The surface that this nanobody covers on TonB from Methylobacterium combines a stretch of exposed strand, the greasy face of a helix and an arginine-bearing segment nearer the N-terminus. Both chains are numbered sequentially, without an antibody numbering scheme.

The target is: MSSRLLTHGTVLLGLLLVPWPAQARTGVTPAVRNWLSALVTRIDAVDRTDRRGETRGAAGTVVVRVAIAPDGSVRQAEIESSSGSPGLDRRALRAVRGASPFKPPPAELLAETGVADLSVPVQFGP

The starting binder is: QVQLVESGGGLVQVGGSLRLSCVVSGSDFKNNVVGWYRQAPGKRREMVADIFPGNLAVYAGSVKGRFTISRDNAKKTSYLQMNNVKPEDTGVYYCRLDADYDYWGQGTQVTVSS

Structure prediction before any mutation:
Amino acid sequence: MSSRLLTHGTVLLGLLLVPWPAQARTGVTPAVRNWLSALVTRIDAVDRTDRRGETRGAAGTVVVRVAIAPDGSVRQAEIESSSGSPGLDRRALRAVRGASPFKPPPAELLAETGVADLSVPVQFGP
Amino acid sequence: QVQLVESGGGLVQVGGSLRLSCVVSGSDFKNNVVGWYRQAPGKRREMVADIFPGNLAVYAGSVKGRFTISRDNAKKTSYLQMNNVKPEDTGVYYCRLDADYDYWGQGTQVTVSS
């Protein structure tokens, strides 16, 4: 099953679906995969309701580095990789920040520091 | 037939940077989760970072903000950029491919010296 990325105007944030077999894996658990899927869906939903449509039709990918607290609130969100478009960069940050709060992160992502640390690609256009 | 080969390990000073590479052969790669794990002597192997198809990535709390995982699907290669390294980053770093099975490389040693 190919994973998908959610994008605004098209869908592109990829999550690899774990095959149905109950394989013993030493990787990211189903709880983390489900939480990531919900996170991506919420960011996309927030962006679709954004009334600043001046970047409509523009294409690019913005990577946002985000820290999420145990209560699901965004503690930090910064551009890790710019699309090259300040408008798309701002739109990506608004979508990520506006999606706060997320569902509480699974405990395994909070170990040691008390925050979940992610790189989230936000893709716009085709 | 699936093979993973890590490289780029070595000695690095505290506060320094190092870039690890994992070249994958025998798989489609672009549709797989790729991960970096590490194991210090006497400790369990622990997740450092995973990157999904489409480049969403998650990180262990112990490396928050200091490491970045990336992938190049054309070269079937994953990278781990390690910045501002600390003594606790010392260990053997393994690349993992999450396909039909878990595939592991042989590991590359990273030693952080003061």
């Amino acid at each position: 099953m190919s994973s998908r990325l959610l994008t605004h105007g098209t869908v592109l944030l990829g999550l690899l679906l774990v095959p149905w077999p109950a394989q013993a894996r030493t990787g990211v658990t189903p709880a983390v995969r489900n939480w990531l899927s919900a996170l991506v869906t919420r960011i996309d939903a927030v962006d679709r309701t954004d009334r600043r449509g001046e970047t409509r039709g523009a294409a690019g990918t913005v990577v946002v580095r985000v820290a999420i607290a145990p209560d699901g609130s965004v503690r930090q969100a910064e551009i890790e990789s710019s699309s090259g478009s300040p408008g798309l960069d701002r739109r990506a940050l608004r979508a990520v920040r506006g999606a706060s709060p997320f569902k509480p992160p699974p405990a395994e992502l909070l170990a040691e520091t008390g925050v979940a640390d992610l790189s989230v690609p936000v893709q716009f256009g085709p | 037939q699936v093979q993973l080969v890590e490289s780029g390990g070595g000695l690095v000073q505290v506060g320094g940077s190092l870039r690890l590479s994992c070249v994958v052969s025998g798989s489609d790669f672009k549709n797989n989760v790729v991960g970096w794990y590490r194991q210090a002597p006497g400790k369990r192997r622990e997740m450092v970072a995973d990157i999904f198809p489409g480049n969403l990535a998650v990180y262990a709390g112990s490396v928050k903000g200091r490491f970045t995982i990336s992938r190049d699907n054309a070269k079937k290669t994953s990278y781990l950029q390690m910045n501002n390294v600390k003594p606790e980053d010392t260990g053997v770093y393994y690349c993992r491919l999450d396909a039909d099975y878990d595939y592991w490389g042989q590991g590359t040693q990273v030693t952080v010296s003061s």

The binder's CDR2 pairs backbone to backbone with target D117 and S119 and lays hydrophobic side chains against target V28, L36, L118 and P121. Its CDR3 offers aspartates to target R25 and R33. Every structure here, and every verdict on whether binding rises, falls or holds, is computed rather than measured. Each mutant is built on the best design so far, the incumbent, and compared with it.

Introducing L56A into the binder's CDR2 sharply lowers its predicted affinity. The leucine lies against target L36 and P121, bridging helix and strand, whereas the alanine mutant has no reliable docking arrangement. A methyl group is probably too short to span that gap.

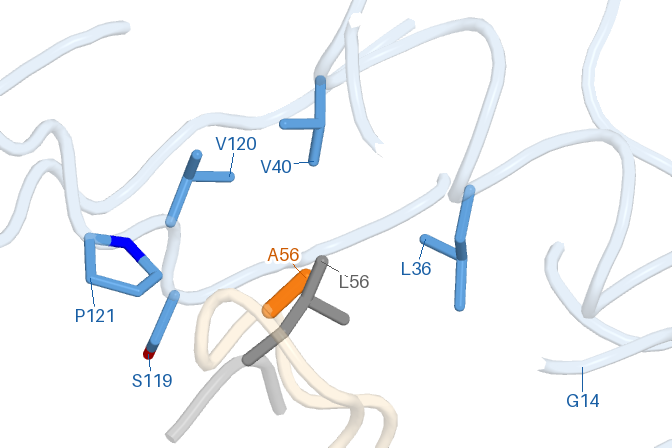
L56A near target L36, V40 and P121, with the old side chain in gray, the new one in orange and target residues in blue. In every panel, a dashed line is a polar contact in that particular model; the discussion ignores those that don't recur across predictions.

With L56F, the binder is predicted to hold the target more loosely. The ring keeps target P121 and reaches V40 and V120, but gives up L36. Binder Y37 also gains a contact with target T26. The fit against L36 seems to matter more than added hydrophobic bulk.

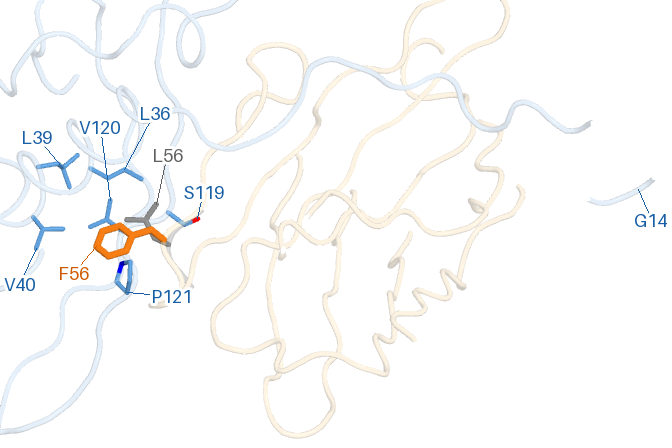
L56F among target L36, V40, V120 and P121.

Y59E, also in CDR2, renders the modelled binder far less sticky. The tyrosine rests on target R65, D117 and L118, hydrogen-bonds to S119 and pairs its backbone with D117. With glutamate, no convincing complex forms. The broad ring is gone, and a carboxylate may be unwelcome beside D117.

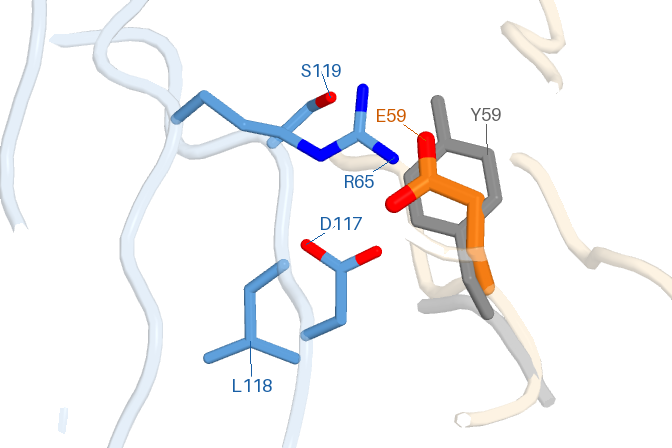
Y59E overlaid on the incumbent's pose, with target R65, D117, L118 and S119.

Following Y59K, the binder is expected to bind much more weakly. Lysine might complement target D117, but it would also neighbor R65, and the model finds no dependable pose. Since both charges fare badly, loss of the ring's packing is the simpler explanation.

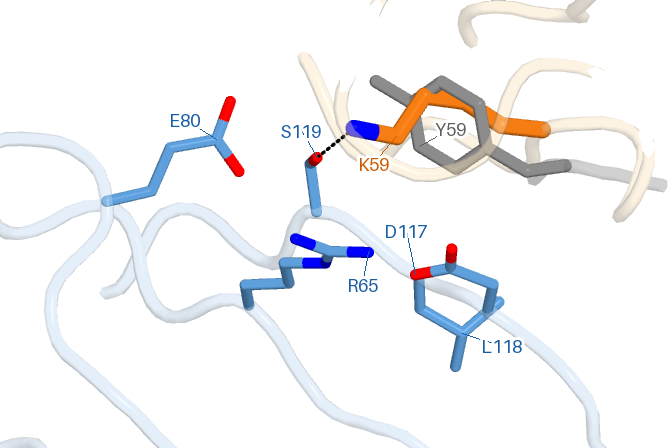
Y59K beside target R65, E80, D117 and S119.

In predicted binding, the Y59I mutant is severely impaired. It too lacks a well-defined placement on the target. Isoleucine is hydrophobic, but it apparently cannot imitate a flat ring lying across target R65, D117 and L118.

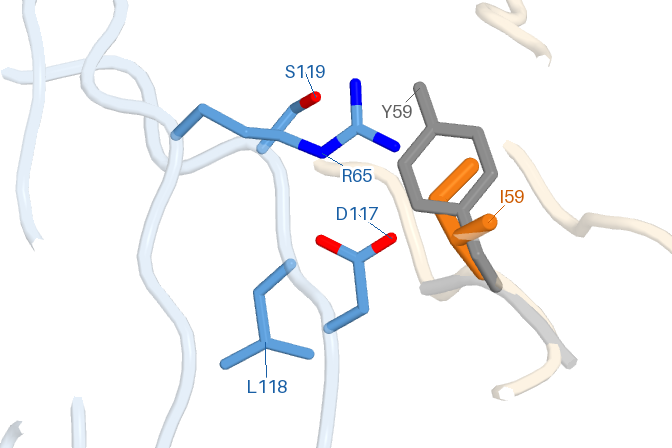
Y59I superimposed on the incumbent's pose, with target R65, D117, L118 and S119.

In models of the complex, the mutant combining L56I and Y59S binds less favorably than the incumbent. Isoleucine retains target L36 but trades P121 for V40, while serine loses the tyrosine's contacts and merely grazes target E112. The binder shifts, forming a salt bridge from its K64 to target D117 and losing backbone hydrogen bonds from its G65 and F67. This rearrangement may explain why the penalty is milder than for the preceding replacements of Y59, though the two changes cannot be separated.

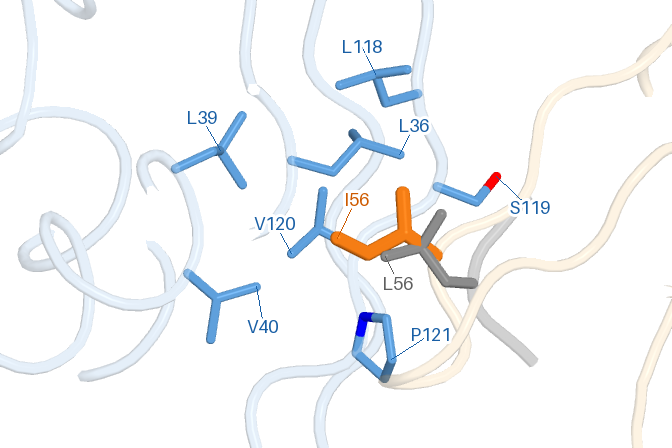
L56I among target L36, V40, L118 and P121.

Introducing Y101R into CDR3 raises the predicted affinity. The tyrosine has no lasting contact with the target, and the arginine only brushes target R25, so direct contact hardly explains the gain. Binder Y37 and R96 now both lean on target T26, which suggests that the surrounding region settles differently. This mutant becomes the incumbent.

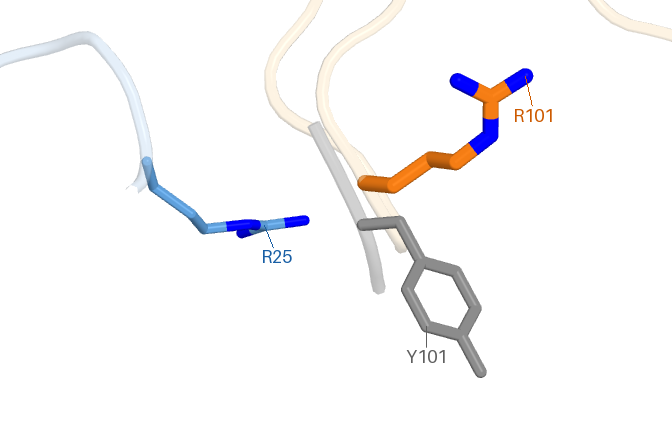
Y101R near target R25.

As for F52N in CDR2, the computed grip is far looser. The phenylalanine sits against target V28, R33 and L36, and with asparagine the binder finds no settled position. A small polar amide is presumably a poor cover for this largely nonpolar patch.

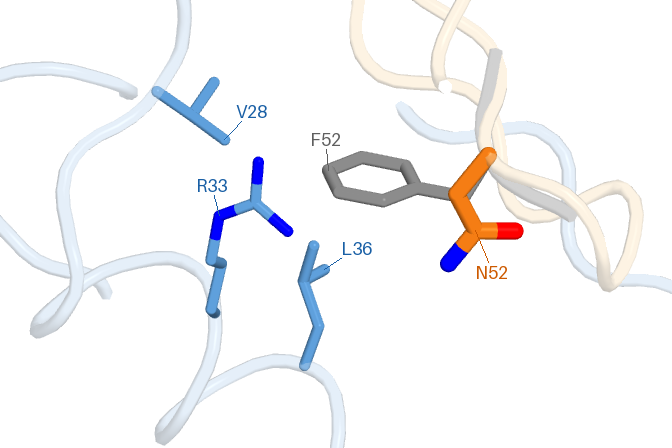
F52N placed on the incumbent's pose, with target V28, R33 and L36.

D98G, in CDR3, makes the binder much less sticky in the prediction. The incumbent's aspartate forms salt bridges with target R25 and R33, while the glycine mutant yields no trustworthy complex. The lost charge pairing is a likely cause, although glycine may also loosen the loop.

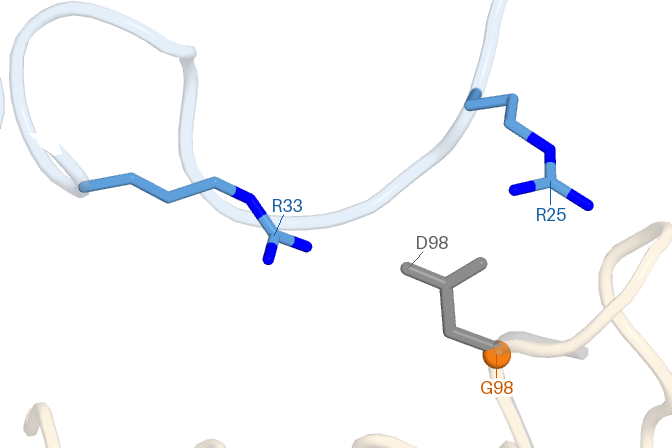
D98G overlaid on the incumbent's pose, with target R25 and R33.

Following Y59K together with A99I, predicted binding is much weaker. Here the lysine forms a salt bridge with target E80 and keeps the hydrogen bonds to D117 and S119, but the ring's packing is lost. In CDR3, the alanine's backbone hydrogen bond to target R25 gives way to a glancing touch from isoleucine. The binder shifts, parting its Y37 from target T26 and G27 and its F52 from target R33. The new salt bridge evidently does not offset these combined losses.

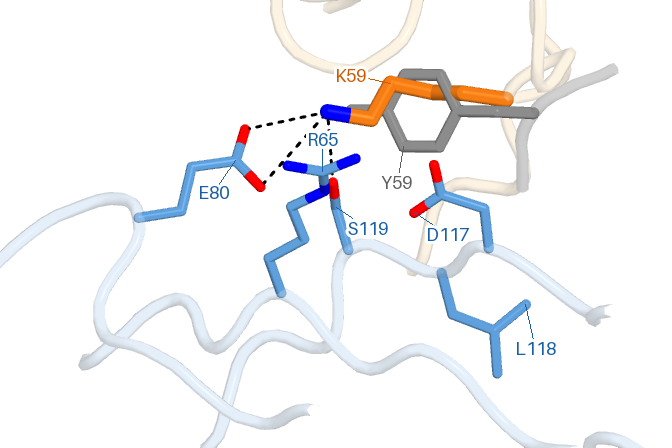
Y59K with target R65, E80, D117 and S119.

The mutant carrying L56I and D100N is impaired in computed binding. Isoleucine again exchanges target P121 for V40, and asparagine loses the aspartate's faint contact with target R25. Binder V58 gains target L109, but binder Y37, F52 and Y59 lose contacts with target G27, R33 and L118, respectively. Neither replacement is isolated, though the result agrees with a preference for a side chain at 56 that reaches both L36 and P121.

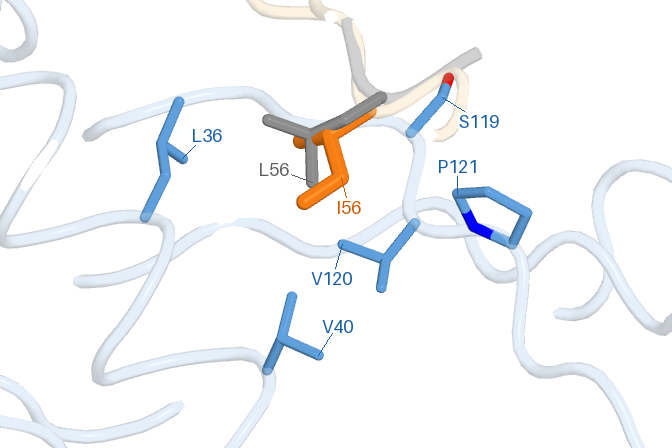
L56I beside target L36, V40 and P121.

In the modelled complex, the F52W and V58H double mutant binds far less favorably than the incumbent. The original CDR2 residues flank target L36, with the phenylalanine also on V28 and R33 and the valine on L118. With both enlarged, and one made more polar, no credible pose remains. Crowding is plausible, but either replacement could be responsible.

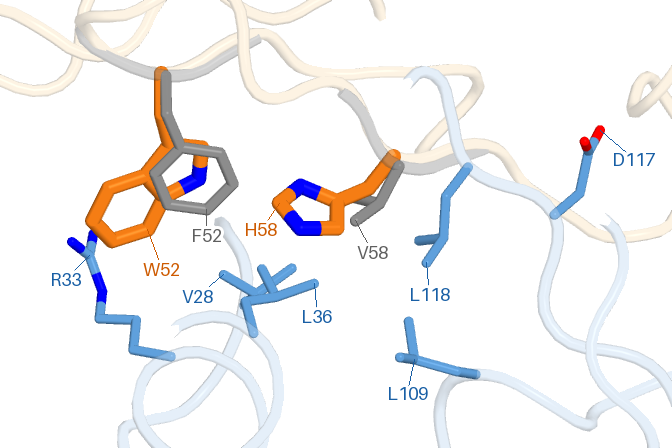
F52W and V58H laid onto the incumbent's pose, with target V28, R33, L36, L109 and L118.

Introducing F52R greatly lowers the expected affinity and leaves the docking uncertain. Where the phenylalanine covers target V28 and L36, arginine would bring a positive charge, close to target R33. As with asparagine, a polar group seems ill suited to this spot.

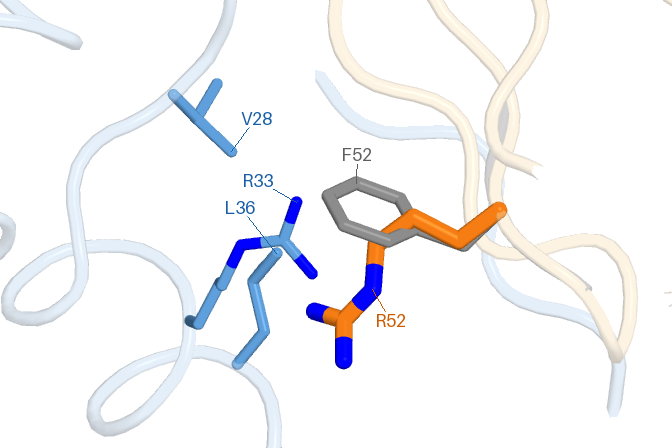
F52R superimposed on the incumbent's pose, with target V28, R33 and L36.

With K30S and F52L, the binder is predicted to hold the target more tightly. Position 30, in CDR1, makes no steady contact either way. Leucine keeps target L36 while releasing V28 and R33. Meanwhile binder D50 meets target V28, binder V58 meets target L109, and binder R96 hydrogen-bonds to target T26. A smaller hydrophobic side chain may let its neighbors draw closer, but a contribution from the serine cannot be excluded. Both replacements join Y101R in the incumbent.

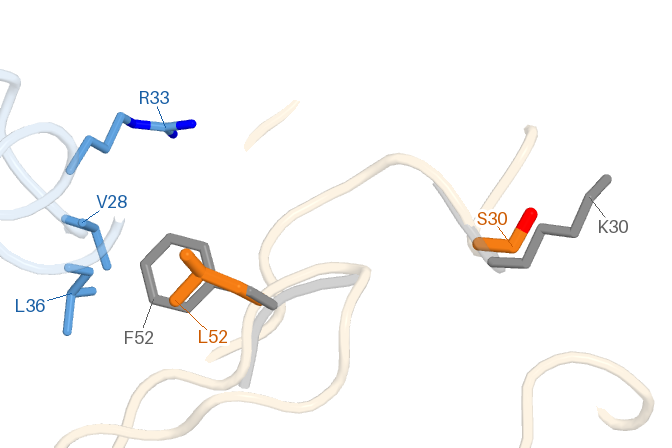
The F52L and K30S mutant, with target V28, R33 and L36.

G54A, in CDR2, renders the binder far less sticky by computation. Glycine and alanine alike only skim target P121, yet the binder shifts and its R96 and D102 lose their hydrogen bonds to target T26. So large an effect from one methyl group suggests that the loop needs the backbone freedom of glycine.

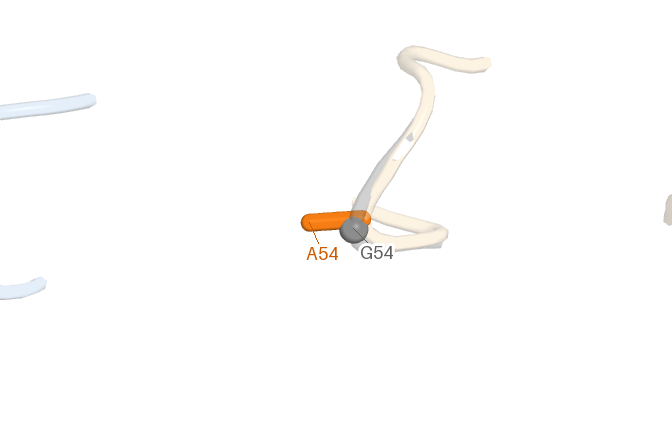
G54A, with no target residue near enough to be drawn.

Following G54M, the binder is predicted to bind much more weakly. Methionine adds a light touch on target V40 to that on P121, and binder M47 and L52 gain target T26 and V28, respectively. The same two hydrogen bonds to T26 disappear, however. Short and long side chains exact a similar price, again pointing to loop shape.

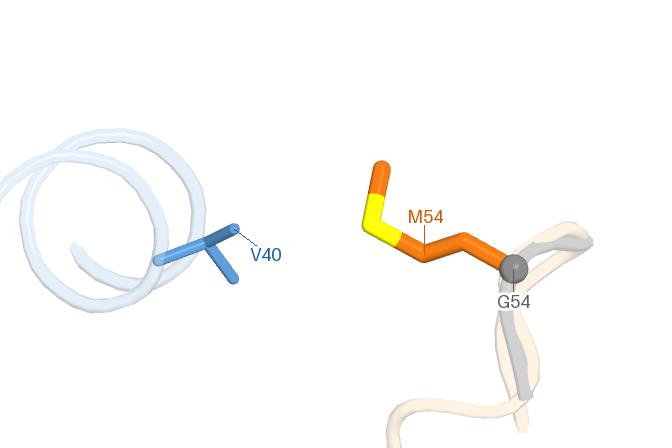
G54M near target V40.

In expected binding, the Y59W mutant is essentially unchanged. Tryptophan reproduces the packing on target R65, D117 and L118 and the hydrogen bonds to D117 and S119. Binder L52 and T68 gain contacts with target V28 and E80, while binder K64 and G65 lose theirs around target V115 and D117. A flat aromatic surface appears to be what serves here. The incumbent keeps its tyrosine.

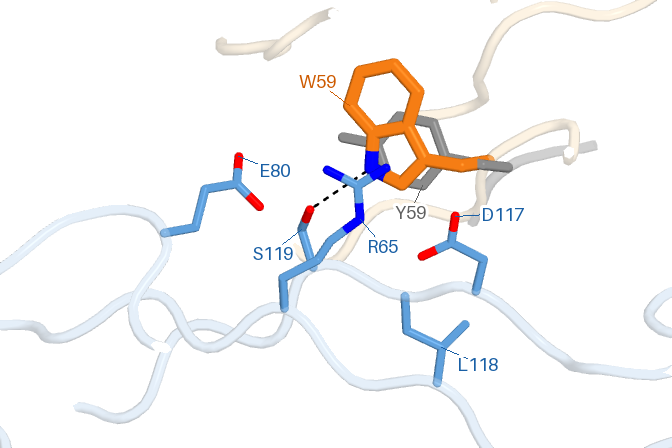
Y59W against target R65, D117, L118 and S119.

In models of the complex, the mutant pairing V33Y in CDR1 with V58F binds much less favorably than the incumbent. The valine at 33 hardly reaches target V28 and R33, whereas tyrosine presses on the first and hydrogen-bonds to the second. Phenylalanine keeps target L36 and L109 and adds V28 and V32, but leaves L118. Binder D98 loses its salt bridge to target R33, and binder Y37 and D102 lose hydrogen bonds to target G27 and T26. Together, the two rings seem to gain local contacts by displacing more useful ones.

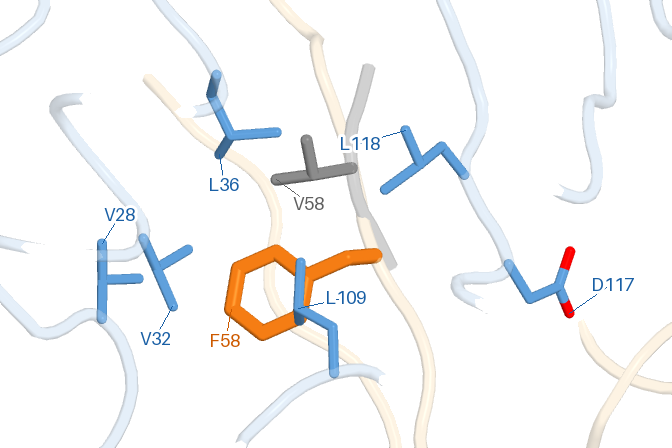
V58F among target V28, V32, L36, L109 and L118.

Introducing N55G into CDR2 raises the predicted affinity. Both residues lie at the fringe of target S119 and P121, and the only new contact is between binder L52 and target V28. Glycine may ease the turn leading into the paired strand, though the contacts alone do not establish this. The replacement is kept.

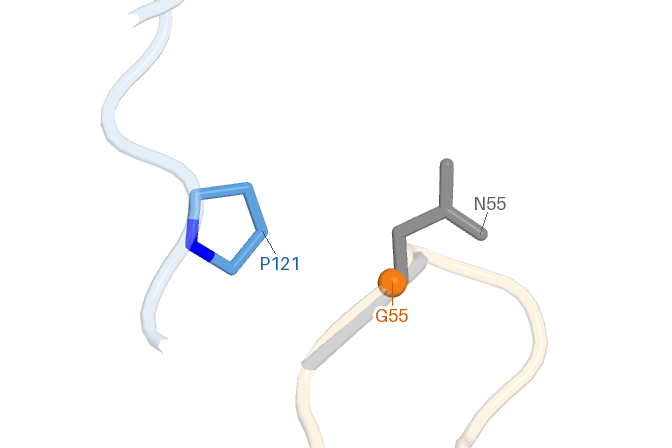
N55G near target P121.

The best design overall thus carries K30S, F52L, N55G and Y101R. It is predicted to bind far better than the starting nanobody, with a confidently modelled interface.

Its sequence is: QVQLVESGGGLVQVGGSLRLSCVVSGSDFSNNVVGWYRQAPGKRREMVADILPGGLAVYAGSVKGRFTISRDNAKKTSYLQMNNVKPEDTGVYYCRLDADRDYWGQGTQVTVSS

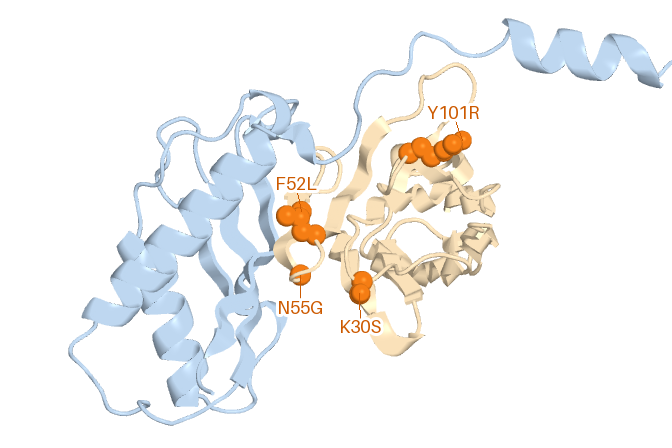
The whole final complex, with the target in pale blue, the binder in pale orange and side chains that differ from the start as orange spheres.

For this target, the predictions favor an interface built on CDR2, with the backbones of binder A57 and Y59 paired to target S119 and D117. Position 59 calls for an aromatic ring across target R65, D117 and L118, and tyrosine and tryptophan do about equally well. Around target L36, the models prefer modest aliphatic side chains: leucine at 56 to reach P121 as well, valine at 58 toward L109 and L118, and leucine at 52 toward V28. The evidence for those last two choices comes from paired replacements.

Away from this core, the predictions favor glycine at binder positions 54 and 55, arginine at 101, and preserving the contacts of binder Y37 and R96 with target G27 and T26. Aspartate at 98 is also worth keeping, given the effect of its removal, although its salt bridges are not among the final model's steady contacts. They disfavor polar or charged side chains at 52, nonaromatic ones at 59, shrinking or enlarging 56, adding a side chain at 54, and enlarging 58 together with 33 or 52. Extra contacts from a bulkier residue bring no predicted benefit when they disturb the fit elsewhere.